# Minibinder substitutions at the surface of Pleosporales Ten1

Target, the CST complex subunit Ten1: MSGPVPSTLVLLSDLPQCAPGSKVRFLGCVDEYLVKTATLRLTHNHPVSASPVVANLDIEHVLERAKQRDVDVGTWLNVIGYVQQRKEKGVFVQAVAMWDAGNIDLEVYAKALQARKSAS

Starting binder, 92 residues: SLEKIINEAQDYVPYISLIAVDDNYIEMRFDAKELGIEESEIKKLKSFKGIKVKKKGSGKVVVKVENLSEEAKKYLEKLFEKLIERYKKKEN

Co-folded model of the target and the binder:
Amino acid sequence: MSGPVPSTLVLLSDLPQCAPGSKVRFLGCVDEYLVKTATLRLTHNHPVSASPVVANLDIEHVLERAKQRDVDVGTWLNVIGYVQQRKEKGVFVQAVAMWDAGNIDLEVYAKALQARKSAS
Amino acid sequence: SLEKIINEAQDYVPYISLIAVDDNYIEMRFDAKELGIEESEIKKLKSFKGIKVKKKGSGKVVVKVENLSEEAKKYLEKLFEKLIERYKKKEN
């Protein structure tokens, strides 16, 4: 099946298990914006964990379209991106798109994600 | 089916927020401006029984759907198919 690659909907906490080059869609909350490297550090503590995963999102290629709010700490973002292999320890994703999720209901999000997984 | 088309749209098309989809209820949130959805298309959506549209500012729209007629289902299917095709062209 040739053509554009669809993203796979995942929890941010699942990203460490995604192969490099995977196209993923996930939800994350901005924890920090590292301006010098155009990197957003995103978290999503669901399910609740003592050691939550942090995604390092490279936004260099989407920065021109970003709204000011998209990089504010505390903003929930939808992300489509490619998982990257890097020598540093951690989760790295190159953004294809990011957009403000608004006042998302996290319980509804979790149920919808689970329904998608069960249907596959 | 409408559920399959909506799920496909979420897989390909950015600016559509993850929402609830089941037999009786669909809720989706999207940025009409970023998606290139015209005001006339939003007005058409509002005209169908079972579709409620709320604007959330800055071009963002929440659409709630219950108990759709077949006509409304087909319109929504065509709208999402158009968005998917438009996005696939941009990726090429």
């Amino acid at each position: 099946m040739s053509g554009p690659v669809p993203s796979t909907l995942v929890l941010l906490s699942d990203l460490p298990q995604c192969a490099p080059g995977s196209k993923v869609r996930f939800l994350g909350c901005v924890d920090e914006y590292l301006v010098k490297t155009a990197t957003l550090r995103l978290t999503h503590n669901h399910p609740v964990s003592a050691s939550p995963v942090v995604a390092n999102l490279d936004i260099e290629h989407v920065l021109e379209r970003a709204k000011q709010r998209d990089v504010d700490v505390g903003t929930w973002l939808n992300v489509i991106g490619y998982v990257q292999q890097r020598k540093e320890k951690g989760v790295f994703v190159q953004a294809v798109a990011m957009w403000d999720a608004g006042n998302i209901d996290l319980e509804v999000y979790a149920k919808a994600l689970q329904a998608r997984k069960s249907a596959s | 089916s409408l559920e399959k088309i909506i799920n496909e749209a979420q897989d390909y098309v950015p600016y559509i927020s993850l929402i609830a989809v089941d037999d009786n209820y669909i809720e989706m949130r999207f940025d009409a401006k970023e998606l290139g959805i015209e005001e006339s298309e939003i007005k058409k959506l509002k005209s169908f029984k079972g579709i409620k549209v709320k604007k959330k500012g800055s071009g963002k729209v929440v659409v709630k759907v219950e108990n759709l007629s077949e006509e409304a289902k087909k319109y929504l299917e065509k709208l999402f198919e158009k968005l998917i095709e438009r996005y696939k062209k941009k990726e090429n």

The site on Ten1 includes an N-terminal loop (Pro4 to Leu9), a strand surface bearing Arg25, Asn78 and Trp99, the following loop around Ile104, and a helix carrying Val108 to Arg116. Lys23 and Lys67 lie nearby. Residues not assigned to Ten1 or the target belong to the binder.

All structures are predictions, and effects on binding are inferred from their interface scores rather than measured. Each variant is built on and compared with the reference, the best design up to that point.

## Tyr15 to Ala, Ser17 to Ala, Ile19 to Ala

With alanine at positions 15, 17 and 19, predicted affinity falls. In the reference, loop residue Tyr15 rests against target Trp99, while in the first strand Ser17 hydrogen-bonds to target Asn78 and Ile19 grazes target Ala112. Alanine offers neither ring nor hydroxyl, but the variant cannot be placed reliably, and no single loss can be blamed.

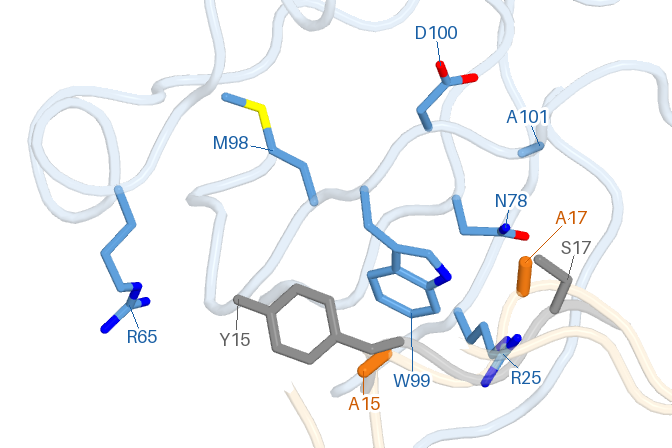
Ser17 to Ala and Tyr15 to Ala, overlaid on the reference pose near target Asn78 and Trp99, with old side chains gray, new ones orange and target residues blue. In every panel, a dashed line is a polar contact in that particular model; some don't hold up in repeat predictions, and the text doesn't count them.

## Asp11 to Gln, Leu18 to Ile, Glu91 to Ala

The variant with Gln11, Ile18 and Ala91 scores below the reference. Asp11 in the first helix and Glu91 in the third form salt bridges with target Arg116 and Lys23, respectively, and Leu18 touches target Tyr109 and Ala112. Removing both acids plausibly hurts, though the new binding geometry is too uncertain to confirm this.

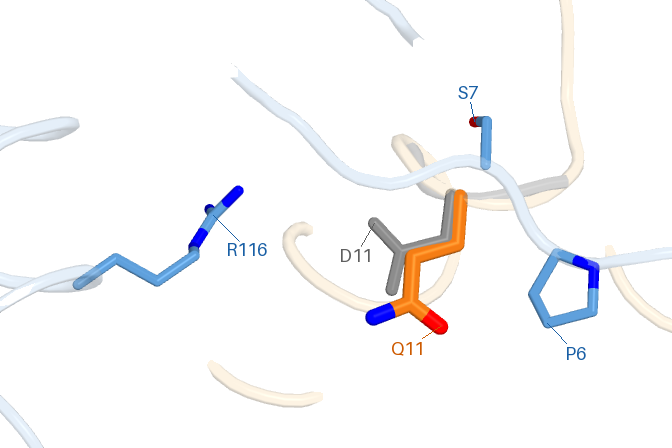
Asp11 to Gln beside target Pro6, Ser7 and Arg116.

## Gln10 to His

Replacing Gln10 with histidine is predicted to boost binding greatly. This first-helix position keeps its backbone hydrogen bond to target Arg25, and the new ring lies against target Leu9 and Arg25 while hydrogen-bonding to target Arg116. Histidine's combination of a flat face and polar nitrogens seems to suit this partly greasy, partly charged spot.

Nearby, the Val13 backbone bonds to target Arg25, Pro14 reaches target Ile80 and Ser17 bonds to target Trp99, although Glu91 loses its salt bridge. This variant becomes the reference.

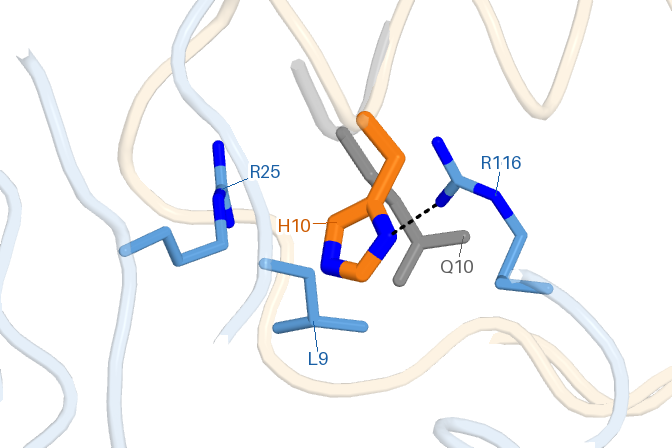
Gln10 to His among target Leu9, Arg25 and Arg116.

## Tyr15 to Gly, Leu18 to Tyr, Lys60 to Asn

Combining Gly15, Tyr18 and Asn60 makes predicted affinity fall sharply. Tyr18 extends the contact with target Tyr109 to target Ile104 and Val108, but Gly15 only brushes target Trp99. In the fourth strand, Asn60 lacks the lysine's hydrogen bond to the backbone of target Asp100, and His10 also loses its bond to target Arg116. These losses may together outweigh the gains.

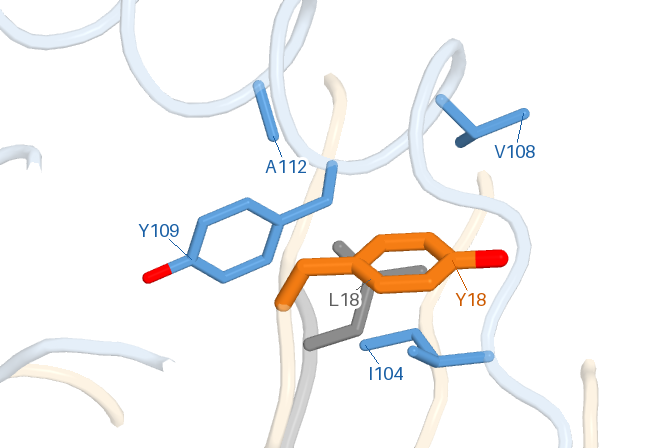
Leu18 to Tyr near target Ile104, Val108, Tyr109 and Ala112.

## Ile16 to Val, Lys60 to Asn

The Val16 and Asn60 variant is far inferior by the score, and its position on Ten1 is unresolved. Ile16 bonds to target Arg25 through its backbone, which valine could also do, while Lys60 reaches the backbone of target Asp100. The old contacts do not explain so large a drop.

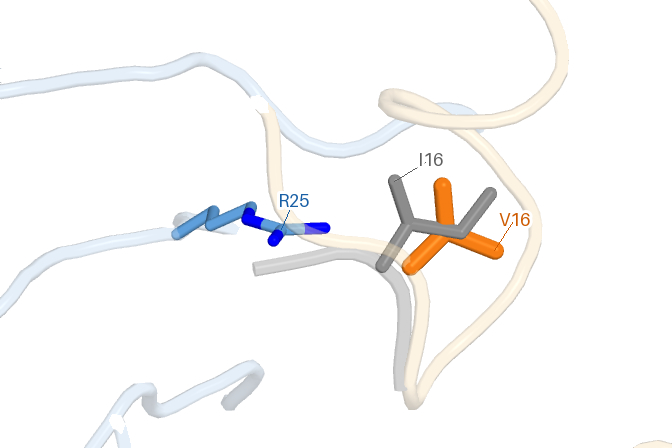
Ile16 to Val next to target Arg25.

## Asp11 to Phe, Tyr12 to Val, Lys88 to Tyr

With Phe11, Val12 and Tyr88, the binder is predicted to bind much more weakly. In the reference, Asp11 pairs with target Arg116 and bonds through its backbone to target Ser7, Tyr12 covers target Pro4, Val5 and Pro6, and Lys88 touches target Pro4. No dependable complex emerges, but losing both an acid and a broad ring from the first helix is a reasonable explanation.

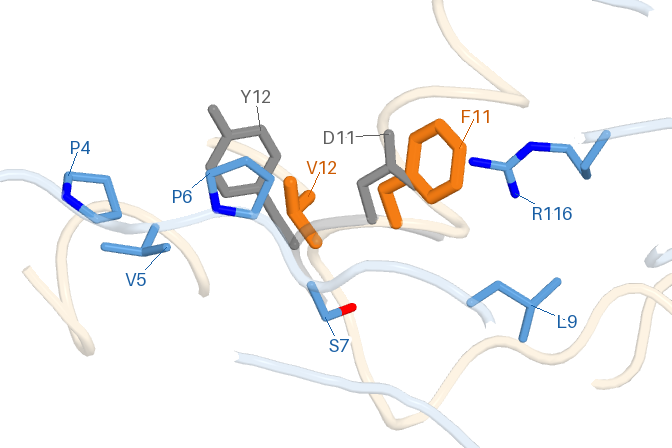
Asp11 to Phe and Tyr12 to Val, overlaid on the reference pose beside target Pro4 to Ser7 and Arg116.

## Tyr15 to Gly, Asp31 to Gln

Gly15 together with Gln31 is predicted to diminish binding greatly. Gln31, in the second strand, meets target Trp99 where aspartate had no steady partner, but Gly15 gives up most of the tyrosine's contact with that ring. Val13 also loses its bond to target Arg25, and Leu18 leaves target Tyr109. The cost may come from this wider loosening, despite a new salt bridge between Lys60 and target Asp100.

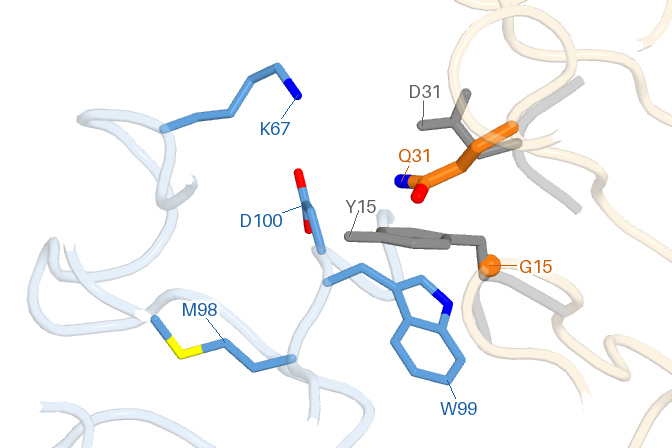
Tyr15 to Gly and Asp31 to Gln around target Trp99 and Asp100.

## Tyr12 to Phe, Ala20 to Gln

Predicted affinity falls steeply when Phe12 and Gln20 are introduced. Phenylalanine preserves the contacts with target Pro4 to Pro6, whereas Gln20 loses alanine's light touch on target Val108 and Ala112. Hydrogen bonds from Val13 to target Arg25 and from Lys60 to target Asp100 disappear, though Glu91 regains its salt bridge. A polar side chain may fit poorly at position 20, but the missing tyrosine hydroxyl could matter too.

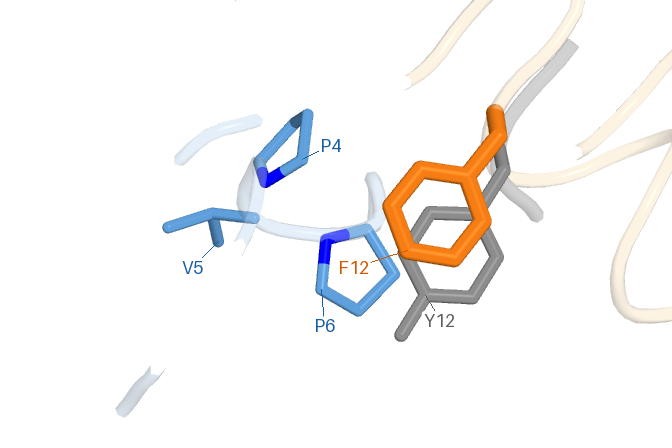
Tyr12 to Phe against target Pro4, Val5 and Pro6.

## Ser17 to Asn, Asp31 to Ala, Glu34 to Ala

Asn17, Ala31 and Ala34 give a variant that scores far below the reference, with no trustworthy placement. Ser17 bonds to target Asn78 and Trp99, an arrangement that the larger asparagine may not fit. Ala34 cannot reproduce the glutamate's salt bridge to target Lys67, while Asp31 has no lasting contact to lose.

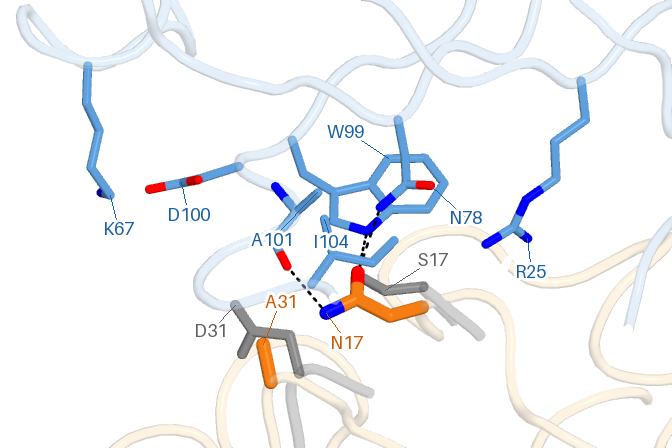
Ser17 to Asn and Asp31 to Ala near target Asn78, Trp99 and Asp100.

## Leu18 to Tyr, Ala20 to Leu, Asp31 to Gln

The binder carrying Tyr18, Leu20 and Gln31 is predicted to bind more tightly. Tyr18 trades leucine's contact with target Tyr109 for target Ile104 and Val108, Leu20 settles against target Lys111 and Ala112, and Gln31 meets target Trp99. Arg29 now touches target Ile104 and bonds to the backbone of target Ala101, while Lys60 loses its hydrogen bond.

Fuller nonpolar coverage of the target helix probably helps. Tyr18 and Gln31 have each appeared in a losing variant, so their value may depend on their companions. All three substitutions are carried forward.

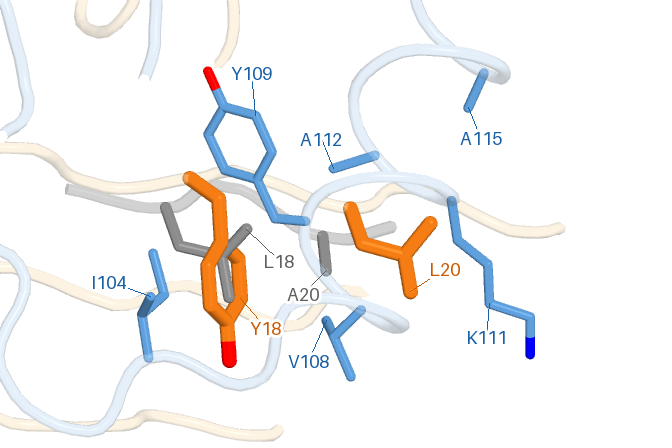
Leu18 to Tyr and Ala20 to Leu along target Ile104, Val108, Lys111 and Ala112.

## Asn7 to Leu, Lys60 to Asn

With Leu7 and Asn60, predicted affinity rises. Leu7, in the first helix, lies against target Arg116 as asparagine did, perhaps better matching the arginine's hydrocarbon stem. Asn60 bonds to the backbone of target Asp100, a residue that lysine merely touches in this reference. Gln31 and Ser58 also bond to target Asp100, and Tyr18 reaches target Tyr109.

Asn60 formed no such bond in its earlier resolved complex, so its role seems to depend on context. Both substitutions join the reference.

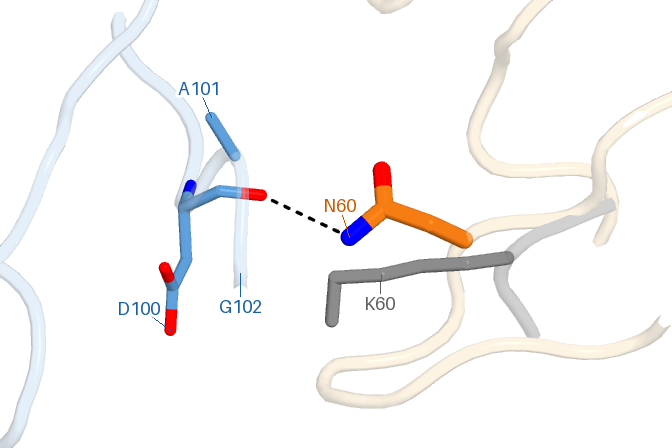
Lys60 to Asn beside target Asp100, Ala101 and Gly102.

## His10 to Gln, Val13 to Tyr, Arg29 to Glu

The variant with Gln10, Tyr13 and Glu29 is predicted to bind far more weakly. Gln10 retains the bonds to target Arg25 and Arg116 but misses target Leu9, and Tyr13 keeps valine's backbone bond. Glu29 loses the arginine's bond to target Ala101 and most of its contact with target Ile104. Pro14 and Ser17 also give up the contacts they gained with His10, suggesting that the histidine helps seat this segment.

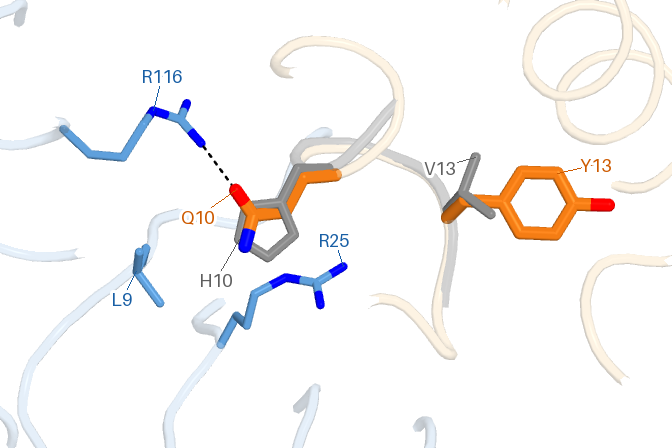
His10 to Gln and Val13 to Tyr near target Leu9, Arg25 and Arg116.

## Tyr15 to Gly, Lys33 to Glu, Lys88 to Phe

Introducing Gly15, Glu33 and Phe88 yields a design superior by the score. Gly15 replaces ring contact with a backbone hydrogen bond to target Trp99, unlike in earlier glycine variants. In the loop after the second strand, Lys33 had no steady partner, but Glu33 takes over the salt bridge to target Lys67 as Glu34 shifts to target Trp99. Phe88 retains lysine's contact with target Pro4, now joined by Tyr87.

Tyr18 adds target Ala112, while Gln31 loses its bond to target Asp100. Better charge matching and aromatic cover of the proline may both contribute, and all three substitutions are kept.

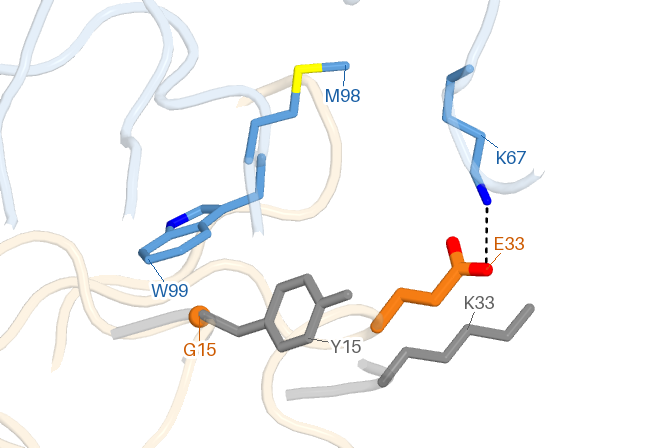
Tyr15 to Gly and Lys33 to Glu with target Lys67, Met98 and Trp99.

## Val13 to Glu

Glutamate in place of Val13 is predicted to diminish binding. The backbone bond from this loop position to target Arg25 persists, and the new acid forms no salt bridge. The unchanged contacts leave the decline unexplained.

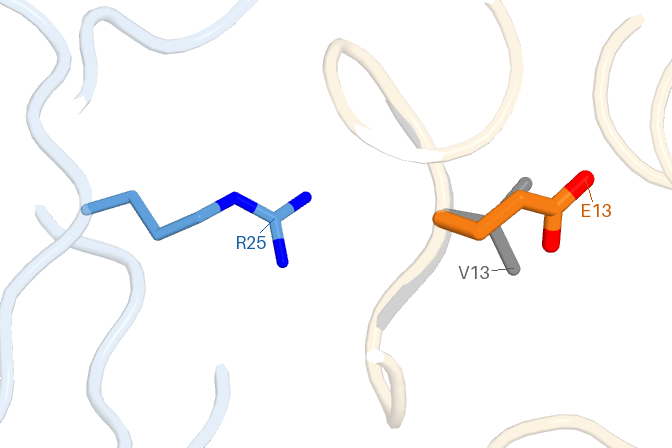
Val13 to Glu beside target Arg25.

## Arg29 to Glu

Predicted affinity falls when Arg29 alone becomes glutamate. The long arginine reaches from the second strand to lie against target Ile104 and hydrogen-bond to the backbone of target Ala101. Glutamate, shorter and unable to donate such a bond, only skims them, which probably accounts for the cost. Ser17 also loses its bond to target Trp99, and a new bond from Lys56 to target Asn103 does not compensate.

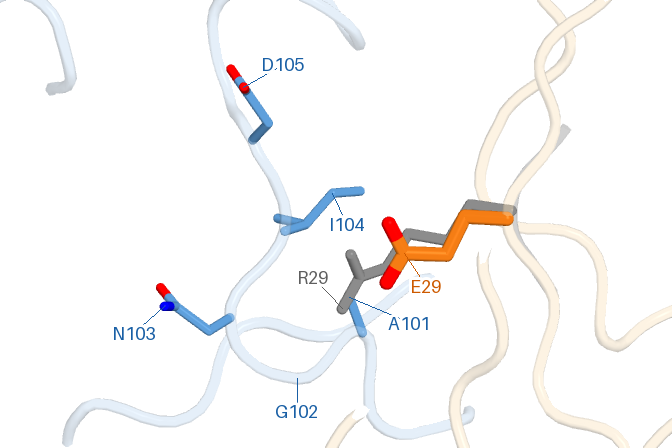
Arg29 to Glu facing the target loop from Ala101 to Asp105.

## Glu34 to Gln, Tyr87 to Arg

The Gln34 and Arg87 variant scores below the reference. Gln34 stays against target Trp99, but Arg87 gives up the tyrosine's contact with target Pro4 and brings a positive charge close to target Lys23. That repulsion is a likely cause, although the substitutions are not tested separately.

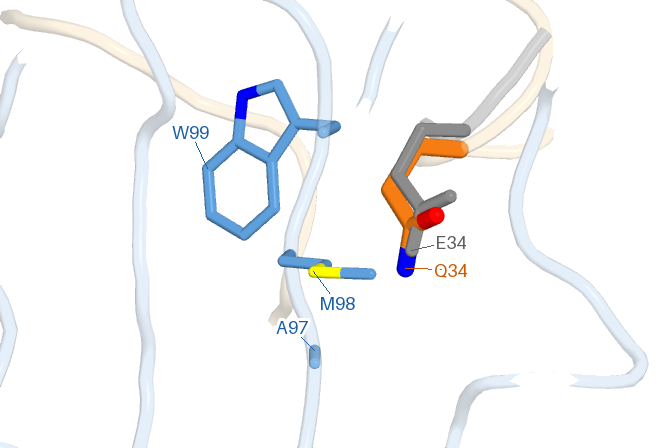
Glu34 to Gln near target Ala97, Met98 and Trp99.

## The resulting design and the preferences of Ten1

The best design overall carries Leu7, His10, Gly15, Tyr18, Leu20, Gln31, Glu33, Asn60 and Phe88. It scores far above the starting binder, and its interface is predicted with confidence.

Final sequence: SLEKIILEAHDYVPGISYILVDDNYIEMRFQAEELGIEESEIKKLKSFKGIKVKKKGSGNVVVKVENLSEEAKKYLEKLFEKLIERYFKKEN

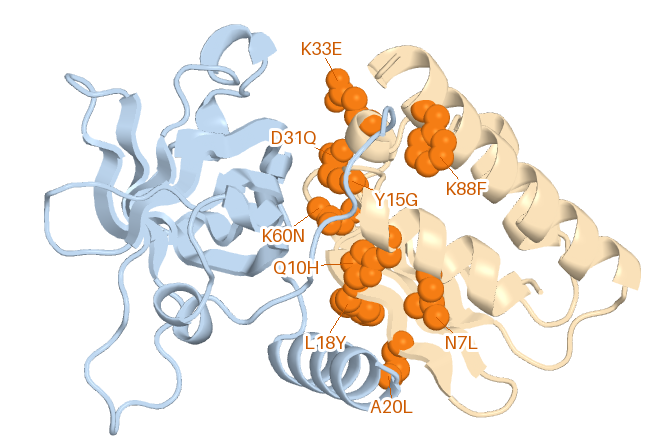
The final complex, with Ten1 pale blue, the binder pale orange and side chains that differ from the start shown as orange spheres.

The predictions favor histidine at position 10, between target Leu9, Arg25 and Arg116, and arginine at 29, reaching the target Ala101 backbone. Single substitutions support both choices, as well as valine over glutamate at 13. Backbone bonds from positions 10, 13 and 16 hold target Arg25.

The other preferences are less certain because they come from combined substitutions. They favor acids at 11 and 33 for target Arg116 and Lys67, aromatic rings at 12, 87 and 88 around target Pro4, and bulky hydrophobic side chains at 18 and 20 along the target helix. A small hydroxyl at 17 bridges target Asn78 and Trp99. Gly15, Gln31 and Asn60 appear useful only in suitable surroundings.

The models argue against acids at 13 or 29 and, more tentatively, against removing the acid at 11, placing glutamine at 20 or bringing a positive charge near target Lys23.